# Interface substitutions in a minibinder against an IrrE N-terminal-like domain-containing protein

The starting design is a 63-residue minibinder that lies against its target, an IrrE N-terminal-like domain-containing protein, through a short strand, two helices and their adjoining loops. All structures and effects on binding are computer predictions, and none has been measured.

Target sequence, possibly a single domain of the protein: MNTAVCCMYDDLEALNVDVVDVKLKNNFAIAFFDNFLVIDRSKCKTAAQERTVLAHEAGHYMSGAFYRAYSPFEVKEQAEHRAFAASVEKYLPVNEILNCYKMGMTENWEIAEYFNLEEEFVEKAVHYWTACKGIDFNCL

Starting binder sequence: SSVVFGLGLEKNRVDKEALRIFVETLDGEEAAIKVLRFIFSKYPKLIEEVKEILREIFGVENV

Folding the sequences together gives this model.
């Protein structure tokens, strides 16, 4: 049961990131460049949602893409894209998605269930591979 | 669904504006105490600087 999220916390520990569970007003999590992550686990209703939040935040540490709370919008958007790319490369690598397609799992909800991640995250990851990296899963 | 920034703590200093914004994102006193205890345990050399900034932000004597 608890093992559904353990690997995400293990990944963060390997990145030397401490995790603090506290109530946040309007956020699921805050990733600090100071090597600690604040997460509001009470806002995470499922293991898939918690895993998705942690995967996203791990992307910031893996890519080094951080910004200040008062950074311009363009800076924040660029950092979020870099962090998202790192997260996708780690948790939904092209080879794993290709393997899903080869096994007949071509719908995003099927892939999401297989990896225990939110469908929206999978949708964005497939879009990243197709639109940003030029991958055609249907030809492979 | 998250906010990302640095407080400067890794460089033995405190980004006052970032700390102010971060504290304002916490929901309630319990959350603030828990996070501050964590920060103080991880960065003990910064305790007095953080306390001084928090006193300025909230205008209170005890932090």
């Amino acid at each position: 049961m608890n093992t559904a999220v353990c690997c995400m916390y293990d990944d963060l520990e390997a990145l030397n990131v401490d995790v603090v569970d506290v109530k946040l007003k309007n956020n699921f999590a805050i990733a600090f460049f100071d090597n600690f992550l604040v997460i509001d686990r009470s806002k995470c209703k499922t293991a898939a949602q918690e895993r998705t939040v942690l995967a996203h935040e791990a992307g910031h540490y893996m890519s080094g893409a951080f910004y200040r709370a008062y950074s311009p919008f363009e800076v924040k958007e660029q950092a979020e894209h870099r962090a998202f790319a790192a997260s996708v490369e780690k948790y939904l690598p092209v080879n794993e998605i290709l393997n899903c397609y080869k096994m007949g799992m071509t719908e995003n909800w099927e892939i999401a269930e297989y990896f225990n991640l939110e469908e929206e995250f999978v949708e964005k990851a497939v879009h990243y591979w197709t639109a940003c990296k030029g991958i055609d899963f249907n030809c492979l | 669904s998250s906010v990302v920034f640095g407080l400067g703590l890794e460089k033995n200093r405190v980004d006052k504006e970032a700390l102010r914004i971060f504290v304002e994102t916490l929901d309630g006193e319990e959350a603030a105490i828990k996070v501050l205890r964590f920060i103080f345990s991880k960065y003990p050399k910064l305790i007095e600087e953080v306390k001084e900034i928090l006193r300025e932000i909230f205008g209170v004597e005890n932090v």

The binder's N-terminal segment pairs with the target backbone at Ala29, Ala31 and Phe33, and the following loop passes target Asp34 and Tyr70. The first helix rests Phe22 on target Ile30, Phe32 and Val38, while the second covers target Val20, Val22 and Phe36. Each mutant is made from, and compared with, the best design so far, called the parent sequence.

## The loop after the strand and the flanking helices

G8D is predicted to be beneficial. Binder Asp8 keeps the backbone hydrogen bond that glycine makes to target Asp34 and adds a salt bridge to target Arg68, which also pairs with binder Asp15. Better charge complementarity around this arginine probably explains the gain. G8D enters the parent sequence.

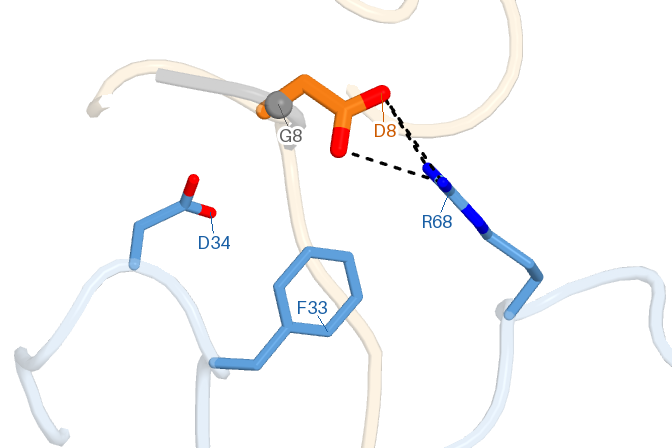
G8D with target Phe33, Asp34 and Arg68, showing the old side chain in gray, the new one in orange and target residues in blue. Here and below, any dashes link polar atoms that lie close in one sampled model; only those that persist from model to model count as bonds in the text.

K34V is expected to hurt. Binder Lys34 lies across target Val20 and Val22 and hydrogen-bonds to the backbone of target Asp21. Valine retains only the Val22 contact, presumably because it lacks both the reach and the polar tip.

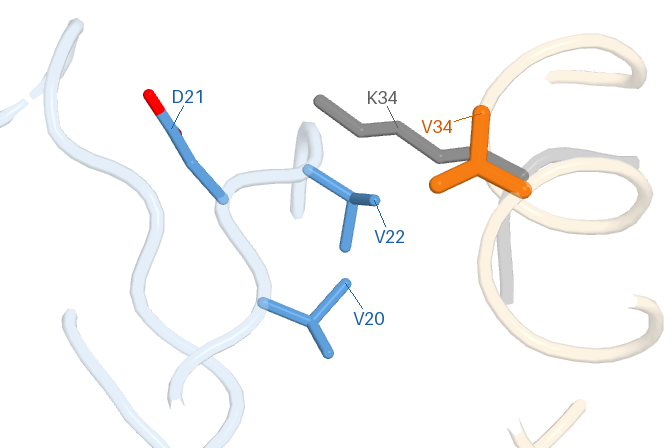
K34V beside target Val20, Asp21 and Val22.

E24K is inferior by the score. Either residue bonds to target Lys25 through its own backbone, so the local contact does not explain the result. Farther away, binder Ser2 loses contact with target Ala29.

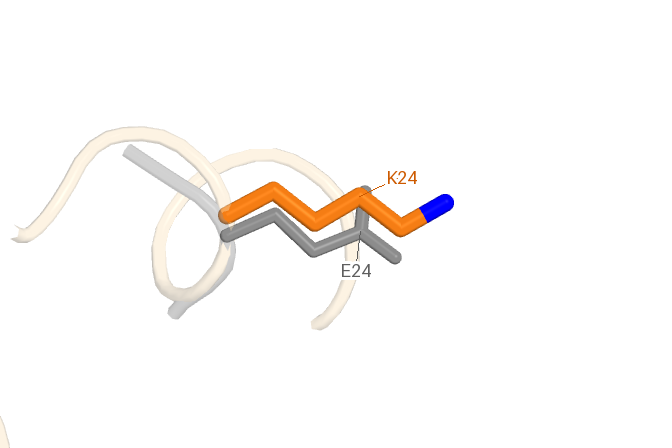
E24K, with no target residue near enough to draw.

Combining E24K with E29K is predicted to be harmful. Binder position 24 keeps its backbone bond, and position 29 has no stable target contact before or after. Binder Thr25 gains contact with target Ile30, but the strand loses hydrogen bonds to target Ala29, Ala31 and His56, which may contribute.

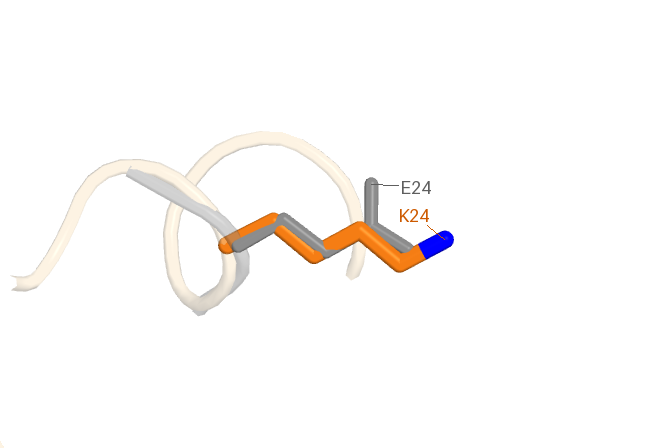
E24K in the E24K/E29K mutant, with no target residue within drawing range.

D15A is predicted to be strongly deleterious. Binder Asp15 forms a salt bridge with target Arg68 and both touches and hydrogen-bonds to target Tyr70, whereas alanine holds neither partner. Binder Asp8 and Leu9 also lose their backbone bonds to target Asp34, suggesting that Asp15 helps position the loop.

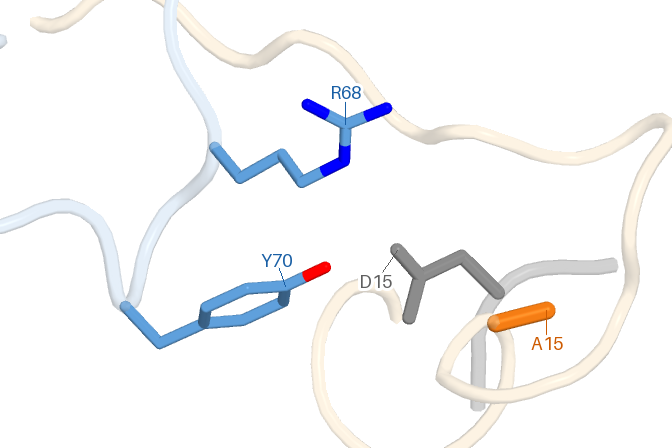
D15A with target Arg68 and Tyr70.

D15N is expected to hurt. Asparagine preserves the hydrogen bond to target Tyr70 but gives up the packing against it and the salt bridge to target Arg68. The penalty is smaller than for alanine, which implies that charge and hydrogen bonding both count.

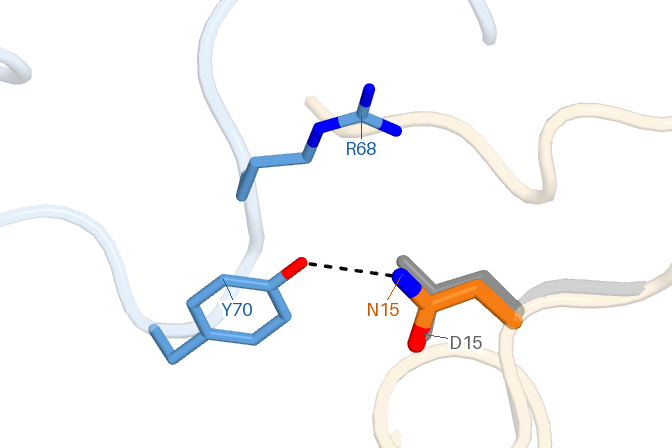
D15N beside target Arg68 and Tyr70.

## The hydrophobic face of the target strands

F38A is inferior by the score. The ring of binder Phe38 spans target Asp18, Val20 and Phe36, while alanine reaches only Phe36, probably leaving nonpolar surface uncovered. Binder Leu7 also parts from target Phe32.

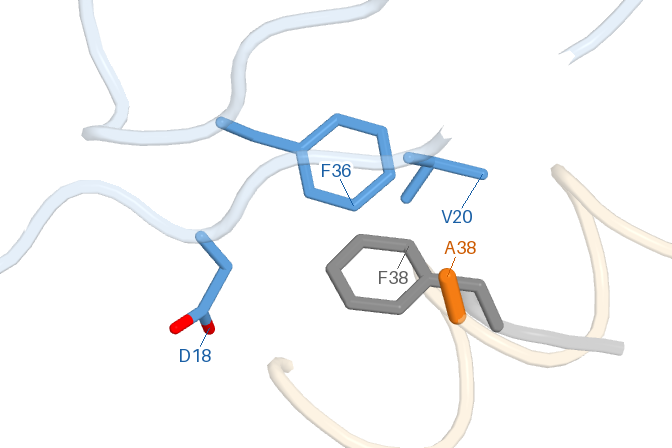
F38A with target Asp18, Val20 and Phe36.

K34Y is predicted to be very harmful. The mutant cannot be placed reliably on the target, so its contacts are unknown. A rigid ring may be a poor substitute for the flexible lysine that reaches the backbone of target Asp21.

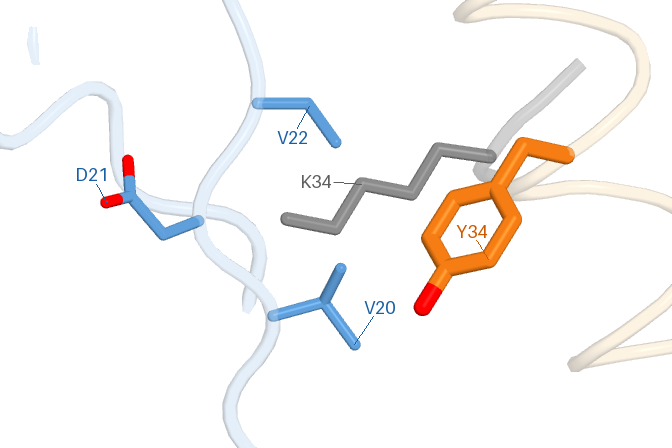
K34Y with target Val20, Asp21 and Val22.

F5L is predicted to be neutral. Leucine maintains the packing against target Ile30 and Phe32 and the backbone bonds to target Ala31 and Phe33, although it no longer meets target Arg68 or Ala69. An aromatic ring thus seems dispensable here, but the parent sequence keeps Phe5.

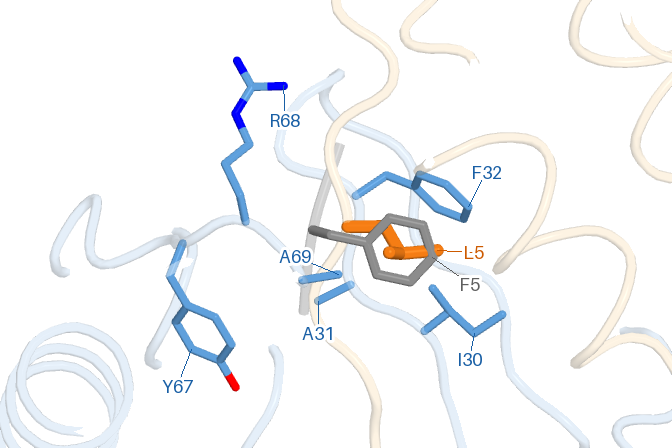
F5L among target Ile30, Ala31, Phe32, Tyr67, Arg68 and Ala69.

The L7F/K34Y mutant is far inferior by the score. Binder Phe7 only grazes target Asp34, losing leucine's backbone bond to it and its packing against target Phe32. Binder Tyr34 covers target Val20 and Val22 without bonding to Asp21, and binder Asp8 and Leu9 lose their bonds to target Asp34. Since K34Y alone carries a large penalty, the share due to L7F is unclear.

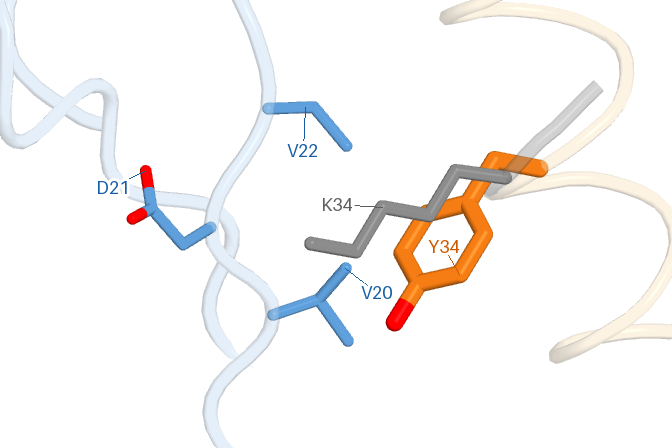
K34Y in the L7F/K34Y mutant, with target Val20, Asp21 and Val22.

## Around target Asp34 and Arg68

E10K together with Y43L is predicted to be deleterious. Binder position 10 makes only glancing contact with either charge, while Leu43 cannot supply tyrosine's hydrogen bond to the backbone of target Asp34. That loss is a plausible cause, though neither substitution is tested alone.

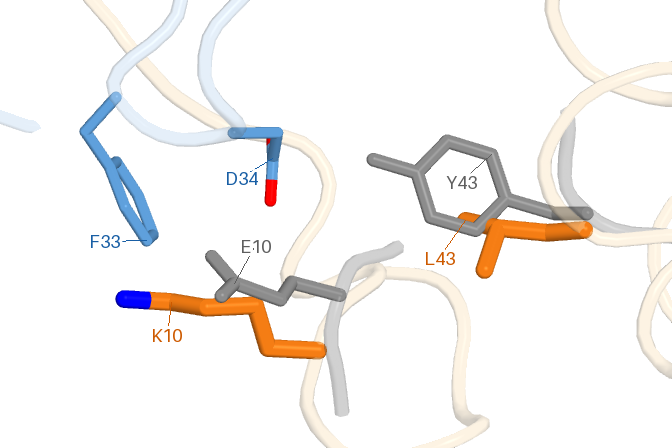
E10K and Y43L with target Phe33 and Asp34.

Pairing F5V with D8E is expected to hurt. Binder Val5 loses the packing against target Ile30 and Phe32, along with the backbone pairing. Binder Glu8 keeps the negative charge, yet neither it nor Asp15 forms a salt bridge with target Arg68. Either substitution could be unseating the loop.

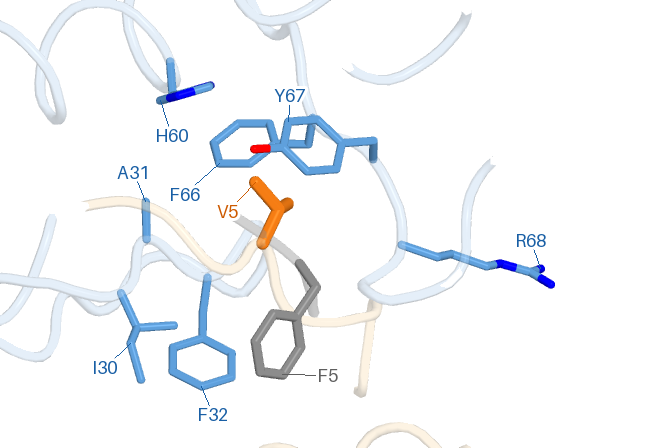
F5V in the F5V/D8E mutant, with target residues including Ile30, Phe32, Tyr67 and Arg68.

## The target strands and their adjoining loops

L26F is predicted to be harmful. Where leucine only skims the surface, binder Phe26 settles against target Val22, Leu24 and Val38. However, binder Phe5 loses its backbone bonds to target Ala31 and Phe33, so the added bulk may improve local packing at the expense of the fit elsewhere.

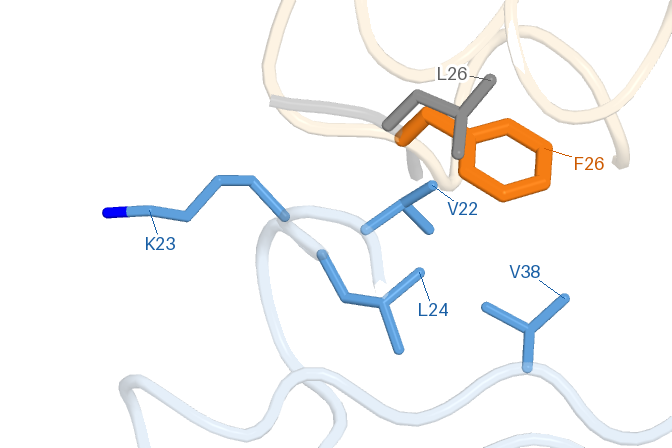
L26F with target Val22, Lys23, Leu24 and Val38.

F38L is inferior by the score. Leucine still covers target Val20 and Phe36 but misses Asp18, and binder Leu7 and Asp8 lose their backbone bonds to target Asp34. Taken with F38A, this suggests that the site prefers a broad ring to a smaller aliphatic group.

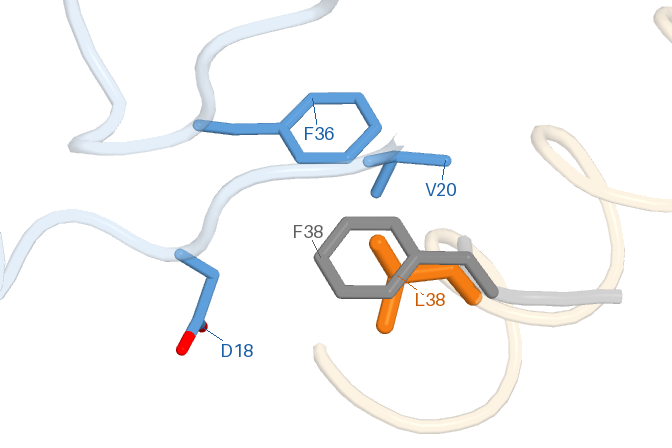
F38L beside target Asp18, Val20 and Phe36.

S1T is expected to hurt. The binder's first residue exchanges backbone pairing with target Phe28 for a bond to target Asn27. Binder Ser2 and Phe5 lose contact with target Ala29 and Arg68, respectively, perhaps because the branched threonine displaces the terminus.

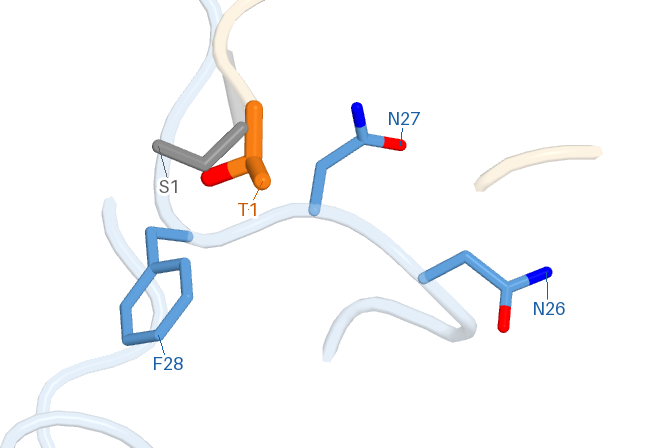
S1T with target Asn26, Asn27 and Phe28.

The E24L/L26E mutant is predicted to be strongly deleterious. No dependable bound arrangement emerges, so contacts cannot explain the result. Binder Glu26 would bring a charge near the nonpolar target Val22 and Leu24, but its effect cannot be separated from that of E24L.

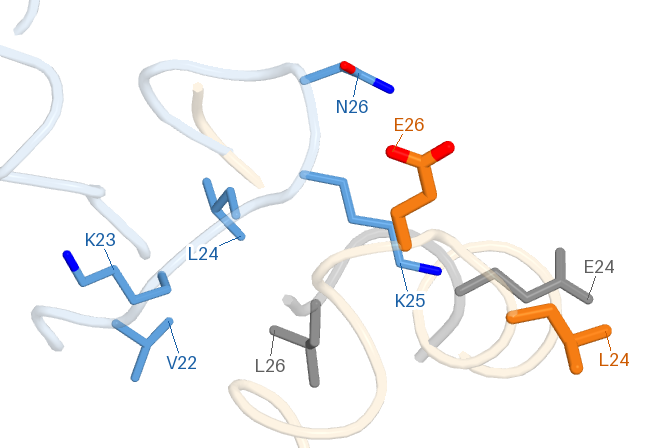
L26E and E24L laid onto the parent's pose, with target Val22, Lys23, Leu24, Lys25 and Asn26.

F5I with Y43H is inferior by the score. Binder Ile5 retains the backbone pairing and the contacts with target Ile30 and Phe32, much as leucine does, while His43 loses the bond to the backbone of target Asp34. This hints at a cost from replacing Tyr43, without establishing it.

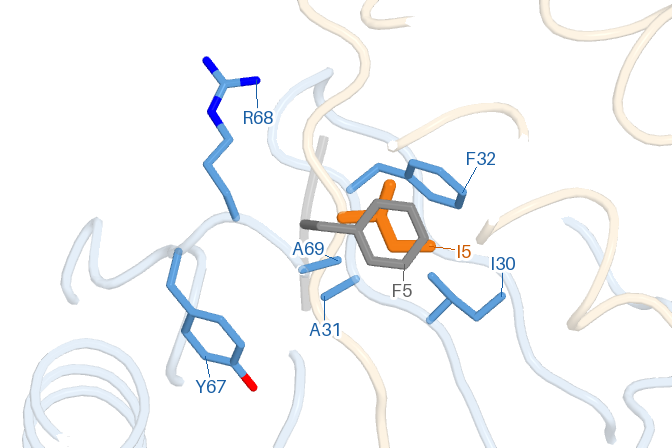
F5I in the F5I/Y43H mutant, with target residues including Ile30, Phe32, Arg68 and Ala69.

E24K combined with I47T is predicted to be helpful. Binder Lys24 keeps the backbone bond to target Lys25, and position 47 has no lasting target contact as either residue. Binder Thr25 gains packing against target Ile30, as does binder Lys42 against target Asn35 and Phe36, while the strand loses contacts with target Ala29 and His56. Because E24K alone is unfavorable, I47T appears to matter in this pairing, perhaps by adjusting how the second helix sits. Both substitutions enter the parent sequence.

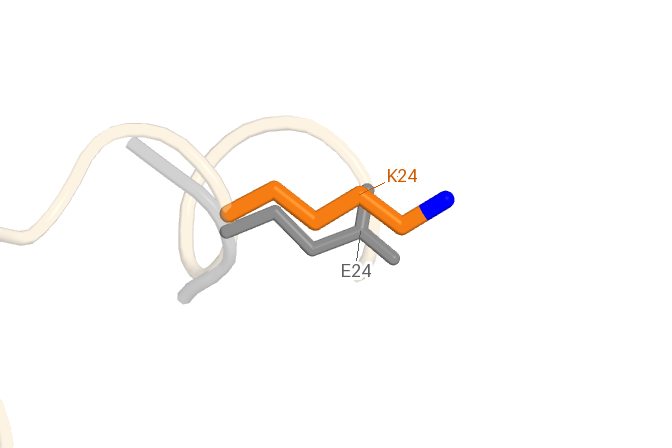
E24K in the E24K/I47T mutant, with no target residue close enough to show.

L7I with D8N is predicted to be harmless but brings no gain, and the parent sequence stays unchanged. In this parent, binder Asp8 lies near the like-charged target Asp34, and asparagine replaces that repulsion with a backbone hydrogen bond. Binder Ile7 also bonds to Asp34 and trades leucine's contact with target Phe32 for one with Arg68, while binder Lys42 parts from target Asn35. These gains and losses may cancel.

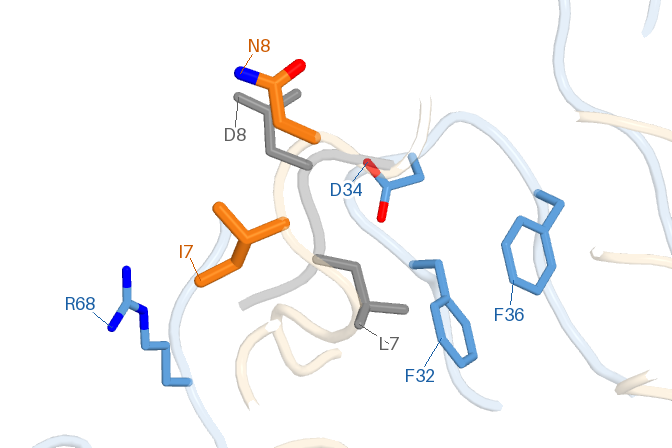
L7I and D8N with target Phe32, Asp34, Phe36 and Arg68.

## The whole interface

The best design carries G8D, E24K and I47T. It is far superior to the starting design by the score, and its interface is predicted with confidence.

Final binder sequence: SSVVFGLDLEKNRVDKEALRIFVKTLDGEEAAIKVLRFIFSKYPKLTEEVKEILREIFGVENV

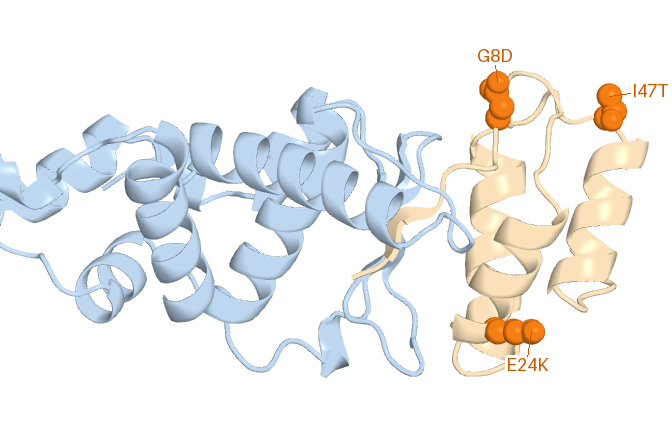
The whole final complex, with the target in pale blue, the binder in pale orange and side chains that differ from the start as orange spheres.

The predictions favor a binder that covers the nonpolar face of the target strands. Binder position 38 does best with phenylalanine over target Val20 and Phe36, and position 5 accepts phenylalanine or leucine. The latter comparison precedes a shift of the strand: in the final model, binder Val4 pairs with target Ala31 and binder Phe5 with target Tyr67. Binder Phe22, Val35 and Ile39 add hydrophobic coverage, though none is varied.

Around this face, the predictions favor specific polar partners: aspartate at binder position 15 for target Arg68 and Tyr70, lysine at 34 to cross the target valines and reach Asp21, and probably tyrosine at 43 for the backbone of target Asp34. Aspartate is preferred to glycine at binder position 8, although its salt bridge is absent from the final model. Binder Lys24 and Thr47 are supported only as a pair.

The changes to avoid are removing the charge at binder position 15, shrinking Phe38, replacing Lys34 with valine or tyrosine, and enlarging Ser1 or Leu26. Added local packing is not necessarily expected to help when backbone hydrogen bonds are lost elsewhere.